The target is a HEAT repeat domain-containing protein from the Asgard group.

Target sequence: MTSDKILEFIKQLDPENDKIVRMRAAIGLGNFGEEATKAIPALINTLKNDESSKVREHAAKALGEIAKKVPETSIPQKLVDSMLDDPSESVRLIAAEALGELGEKAIPALSIVMCSEADLGVLEKTIETLGKIVETIGSEHQELSQSMITEIITVVKKHTVESLHLAAIDAILKIGEPAIKPLLKIFREEASKDVKTVIEIIFEKLAQKLGYRNKAALIRTHDY

Starting minibinder: SDDKEMRVVALQVIFPGLSKEEAEKIVDSHVEEWFEERKKNGEKGKPDPQEQRKFVARKMLALA

Computed backbone of the complex, before any changes:
């Protein structure tokens, strides 16, 4: 019964079917979640090749929903391909959101996108998604937090766009106290006034968030 | 270059215990592999940095 319905949706993804039928099939397969793992190859093909950006969007969403609880290693790569290559900005951003549904498993793929993508919208979405994931998994990942802060600040160094800098600030605030020591190390070694200003803004906002009197008190507590 | 720095940092996110020197070797190897693929395919035009970024990204993701 469930298997028959999944097979029916897989058939409905065929390009000979109407766009609405294909889109509904992608949505339906996503709703089955991990039960629809047999649909992964068809959804990957749909994501890569369907002529409709709306159908490609729903294929990406479905892959994210299915992969939440399945150790499928090909889905992160295919979502990254879409984030980098899809001609539709909407599909690129939806693919990033779908990748984020994988939680901690998405971190390698999101980090790779940050070193590979010039599209500022995708970079902003990637940083936002990384921040949410790290906030969820907590501060027990000290080594990961250090590398992530370095990665985000390196993007800030490379791009002078205010919206990207704001996305970086917001993501680091979600990371929280684990970000302070990595930021202190970068700040002391950093030559760029603009990057130092971004880091000082982060210290001021973290001090307020964490209940310190000011950024000097925050720094003094963590400077050892 | 800037591309190498970003790729090294990304590898250190993927493999938190990886040294900078080890990550640099991996990045250099992937870039070298890209040029070898161009040579094998007879590509003679000016290298496209964006195609290199995509190739290297796929190689790094395969390690993850």

All structures and binding outcomes here are computed predictions, and none has been measured.

What happens to predicted binding when the starting design receives A10E/I14K? It falls sharply. In the binder's first helix, Ala10 rests against the target's Ser111 and Cys115, and Ile14 against its Pro108 and Ile112. The mutant cannot be placed reliably, probably because this largely nonpolar patch poorly accommodates charge. The starting design remains the parent.

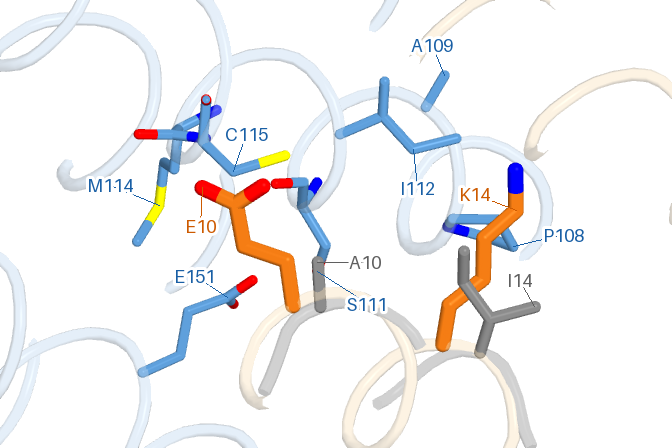
A10E/I14K overlaid on the parent's pose near target Pro108, Ser111, Ile112 and Cys115, with old side chains gray, new ones orange and target residues blue. Only one of the repeated predictions is pictured each time, with dashes for its possible hydrogen bonds; the text counts only contacts that most of the models share.

Is M6L/R58D good or bad for predicted binding? Good, and this mutant becomes the parent. In the first helix, Leu6 keeps methionine's contacts with target Cys115 and Thr154 but trades Met114 and Val155 for Lys158. In the third helix, Arg58's salt bridges to target Asp81 and Asp85 give way to an aspartate near the like-charged Asp81. That looks unfavorable, so the contacts do not readily explain the gain.

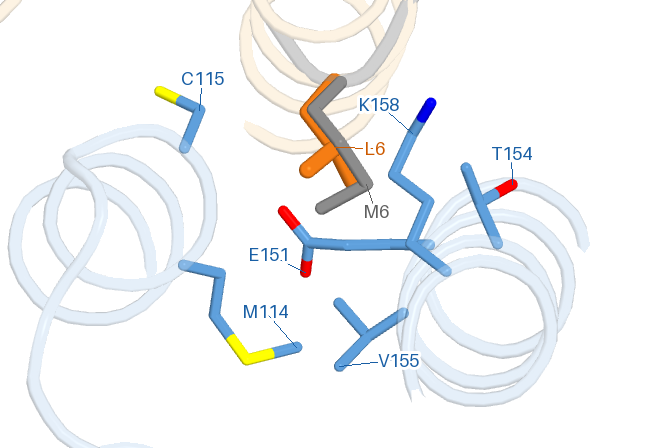
M6L beside target Met114, Cys115, Thr154, Val155 and Lys158.

Is E5D/A64I a good idea or a bad one? A good one: predicted affinity rises greatly, making this the parent. At the binder's tail, Ala64 touches only target Pro108, whereas Ile64 also reaches Ala109 and Ile112. That hydrophobic coverage plausibly outweighs the losses in the first helix, where Asp5 gives up glutamate's salt bridge to target Lys158 and merely grazes Thr154.

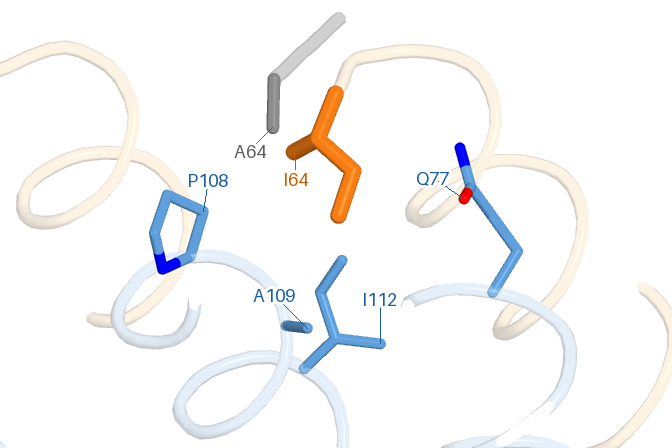
A64I beside target Pro108, Ala109 and Ile112.

Is the D5H/L6D mutant predicted to be the better binder? No, it is predicted to be far worse. His5 gains a hydrogen bond to target Thr154, but Asp6 loses leucine's packing against Thr154 and Val155. Although the aspartate pairs with target Lys158, it also approaches the negative Glu117, suggesting that this site prefers a nonpolar side chain.

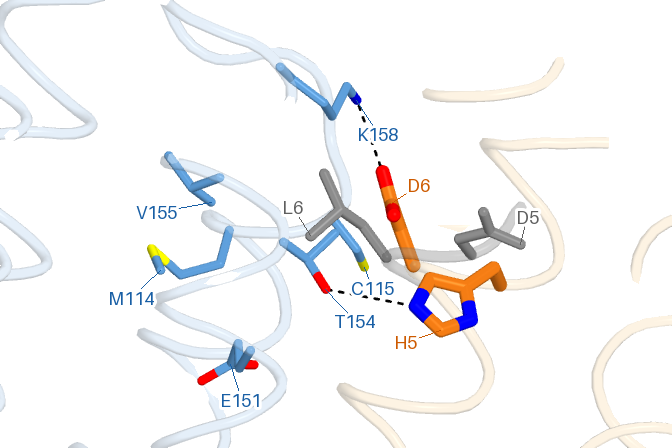
D5H/L6D beside target Cys115, Thr154, Val155 and Lys158.

How does binding respond to R53M/M60R? It is predicted to drop steeply, and no dependable pose emerges. In the parent's third helix, Arg53 forms a salt bridge with target Asp85 and a hydrogen bond to the Ser116 backbone, while binder Met60 lies against target Ile112. Losing those polar links could be responsible, as could putting charge against isoleucine.

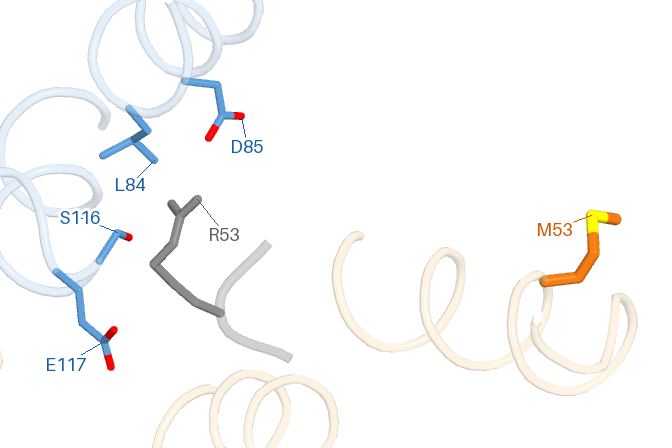
R53M overlaid on the parent's pose near target Asp85, Ser116 and Glu117.

Good or bad for binding: D5F/R7M? Bad, by the prediction. In the first helix, Phe5 reaches target Thr150 and Thr154, and Met7 touches Cys115 as arginine does. However, binder Leu6 loses target Lys158 and binder Ala10 loses Cys115, so the added packing may come at its neighbors' expense.

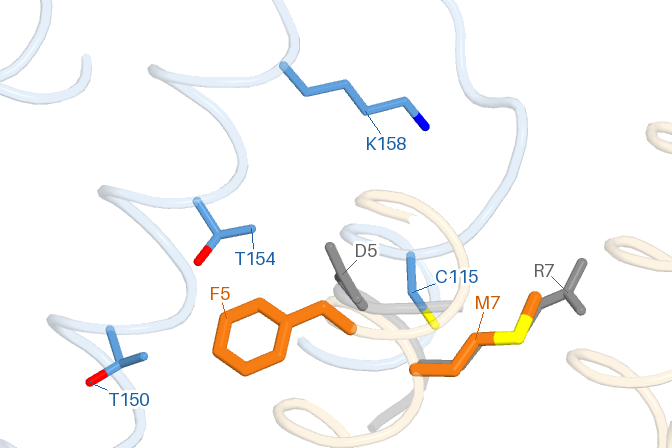
D5F/R7M beside target Cys115, Thr150, Thr154 and Lys158.

Would Q12T/K54M be a good move or a bad one? A bad one, as modelled binding drops. Binder position 12, in the first helix, only brushes target Ser147 either way. In the third, Met54 touches target Leu84 and Asp85 but cannot reproduce lysine's salt bridge to Asp85, the likelier cause of the decline.

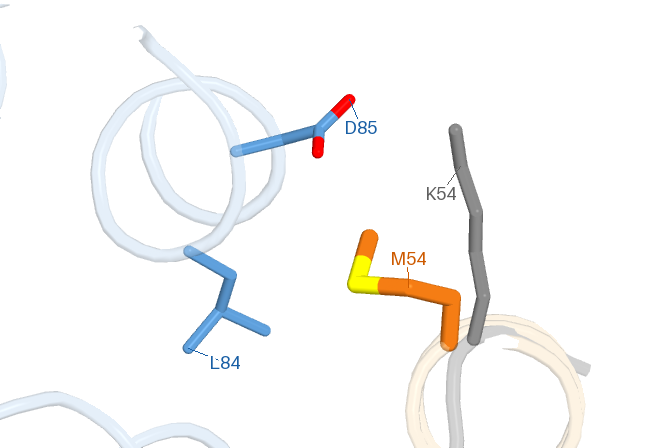
K54M beside target Leu84 and Asp85.

Is A10Y/I64M expected to outperform the parent? No, its predicted binding is much weaker, with no trustworthy placement. Binder Ala10 sits against target Ser111 and Cys115, where a tyrosine ring probably lacks room. Methionine may also fit the tail's patch less well than isoleucine, and the two effects cannot be separated.

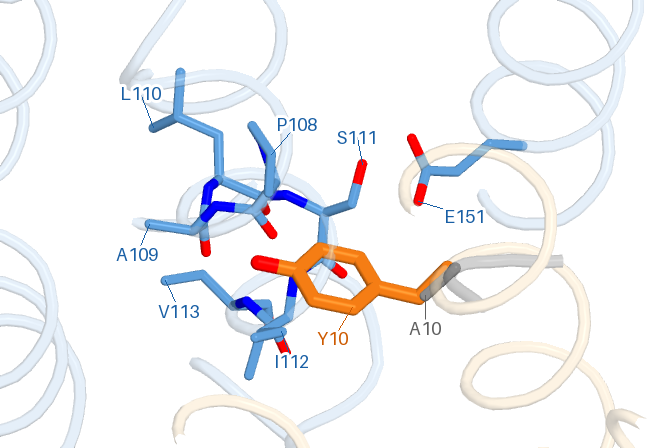
A10Y overlaid on the parent's pose near target Ser111, Ile112 and Glu151.

What does K4R/I64A do to binding? It greatly weakens it in the prediction. Neither lysine nor arginine at position 4 of the first helix makes lasting target contact, while Ala64 keeps target Pro108 but loses Ala109 and Ile112. This strongly suggests that Ile64 matters, though it is not changed alone.

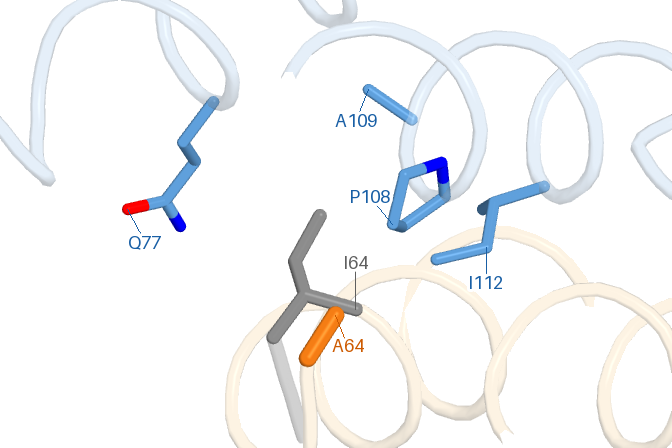
I64A beside target Pro108, Ala109 and Ile112.

Does D2P/I64V help or hurt predicted binding? It hurts badly. In the binder's opening loop, Pro2 settles against target Lys158, which aspartate scarcely reaches. Val64, however, retains only target Pro108, and the binder shifts. Valine is branched like isoleucine but one carbon smaller, apparently too short to span the patch.

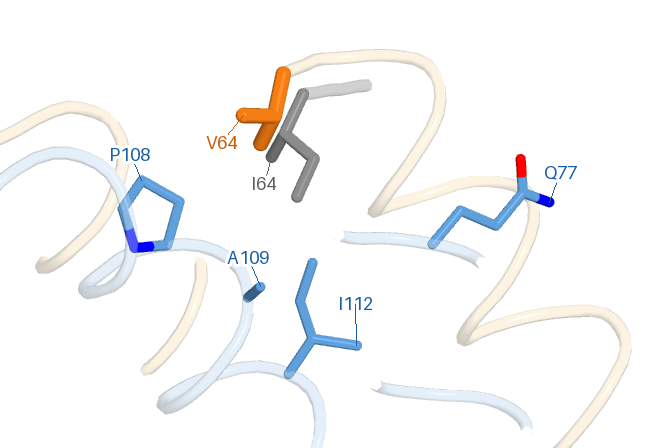
I64V beside target Pro108, Ala109 and Ile112.

D2S/Q50Y: good idea or bad? Bad, with a large fall in computed affinity. Gln50, in the third helix, has no stable target partner, yet Tyr50 lies against target Thr154 and Lys158, normally the first helix's site. Binder position 2 moves from grazing Lys158 to grazing target Glu143. These new contacts belong to a different pose, so they do not simply add to the parent's interface.

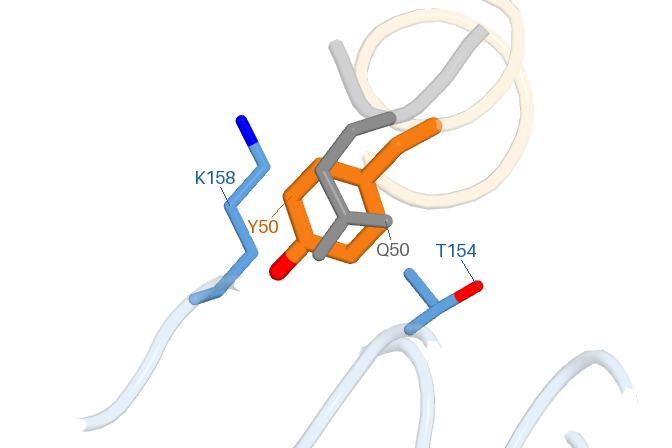
Q50Y near target Thr154 and Lys158, with the parent overlaid on the new pose.

Is L6M/I14L predicted to bind better than the parent? No, far worse, and its position on the target is uncertain. Methionine at position 6 is compatible with a defined pose in the starting design, which casts suspicion on Leu14. Its different branching may fit target Pro108 and Ile112 poorly, although this pair cannot prove that.

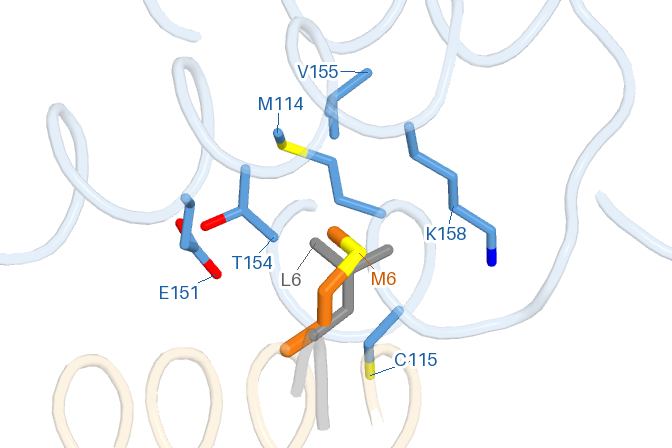
L6M beside target Cys115, Thr154, Val155 and Lys158.

What happens if V9A/L61Y is introduced? Predicted binding decreases greatly. In the first helix, Ala9 still touches target Thr150 and Glu151. In the third, Tyr61 keeps leucine's contacts with target Gln77, Val80 and Ile112, adding Ala109 and a hydrogen bond to the Gln77 backbone. Binder Ile64 meanwhile loses Ala109, so the ring may crowd the tail, though the smaller Ala9 could also contribute.

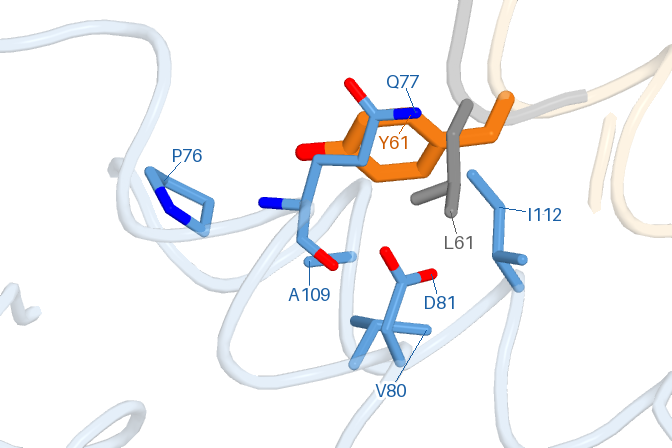
L61Y beside target Gln77, Val80, Ala109 and Ile112.

Is D5Q/L6F good or bad for modelled binding? Very bad, leaving no convincing bound arrangement. The parent's Asp5 hardly engages the target, whereas its Leu6 nestles among target Cys115, Thr154, Val155 and Lys158. A rigid phenyl ring may be too bulky there.

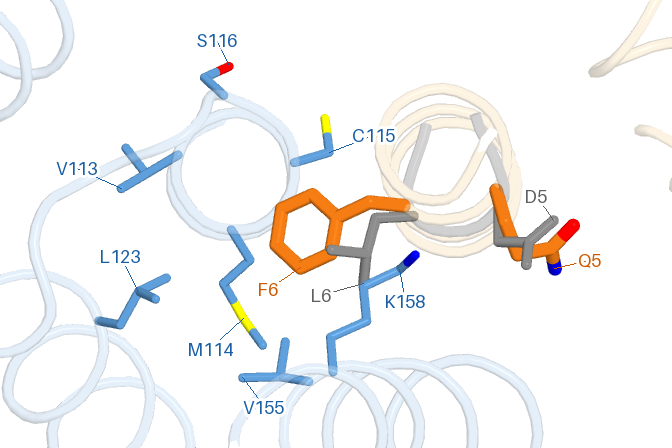
D5Q/L6F overlaid on the parent's pose near target Cys115, Val155 and Lys158.

Is V9T/P16H a good or a bad idea? Bad, since predicted binding declines. Thr9 preserves valine's contacts with target Thr150 and Glu151 but replaces a methyl with a hydroxyl. In the loop after the first helix, His16 only skims target Glu143, against which proline rests. Either added polarity or lost proline packing and rigidity could account for the decline.

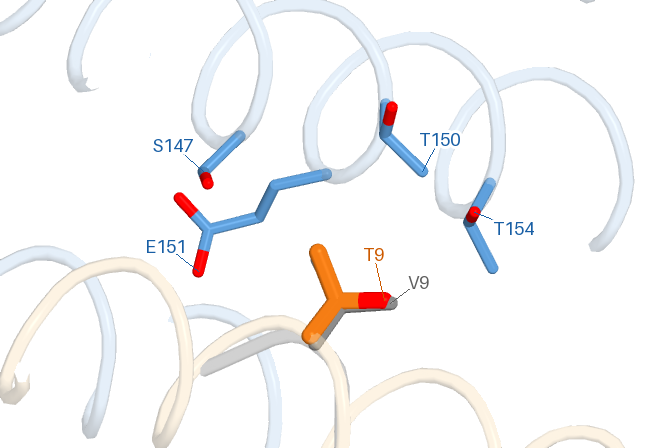
V9T beside target Thr150 and Glu151.

Is the R53K/I64A mutant predicted to be the stronger binder? No, it is predicted to be far weaker, and its pose moves. Lys53 pairs with target Glu117 in place of arginine's links to Asp85 and Ser116, while Ala64 again touches only target Pro108. Because I64A appears in another steep loss, the lysine's own cost is unclear.

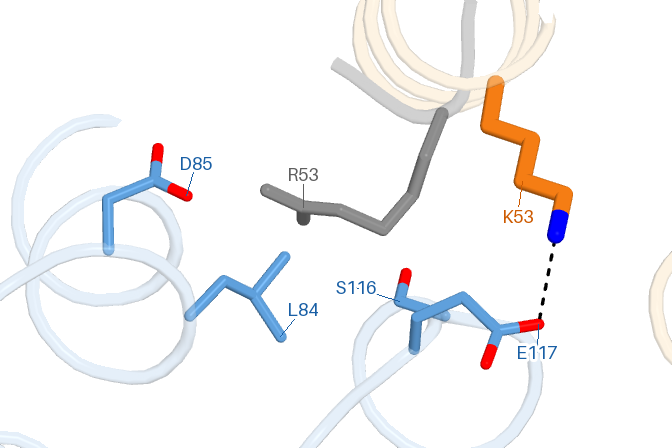
R53K beside target Asp85, Ser116 and Glu117.

The best design overall carries E5D/M6L/R58D/A64I. Its interface is modelled with confidence, and it is predicted to bind far better than the start.

Final sequence: SDDKDLRVVALQVIFPGLSKEEAEKIVDSHVEEWFEERKKNGEKGKPDPQEQRKFVADKMLALI

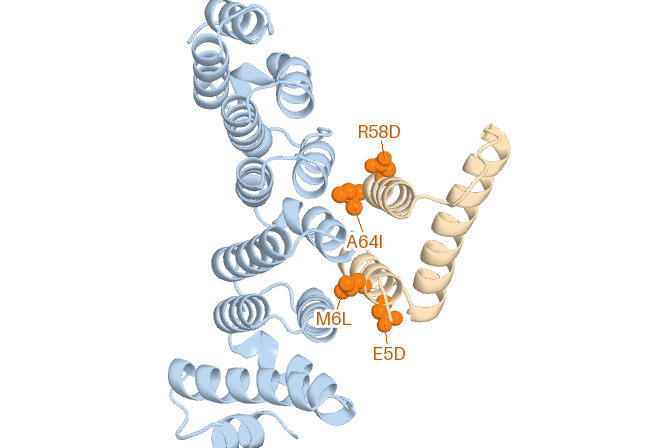
The final complex, with the target pale blue, the binder pale orange and the side chains of E5D/M6L/R58D/A64I as orange spheres.

The predictions favor a binder that covers the target's nonpolar surface from Pro108 to Cys115 with closely fitting aliphatic side chains. The strongest case is binder Ile64, spanning target Pro108, Ala109 and Ile112: every mutant replacing it with alanine, valine or methionine fares far worse. The binder's Ile14, Met60 and Leu61 complete the cover around target Ile112. Along the first helix, the favored set is a medium-sized Leu6, a nonpolar Val9 and a small Ala10, followed by the untested Val13 and by Pro16 in the loop.

At the polar edge, the predictions favor keeping the binder's positive Arg53 and Lys54 beside target Asp85, whereas the salt bridges from binder positions 5 and 58 appear dispensable. They disfavor charge at binder positions 6, 10, 14 and 60, and aromatic rings at 5, 6, 10, 50 and 61, even where a ring adds contacts. Since every mutant carries two substitutions, each of these single-position preferences remains an inference.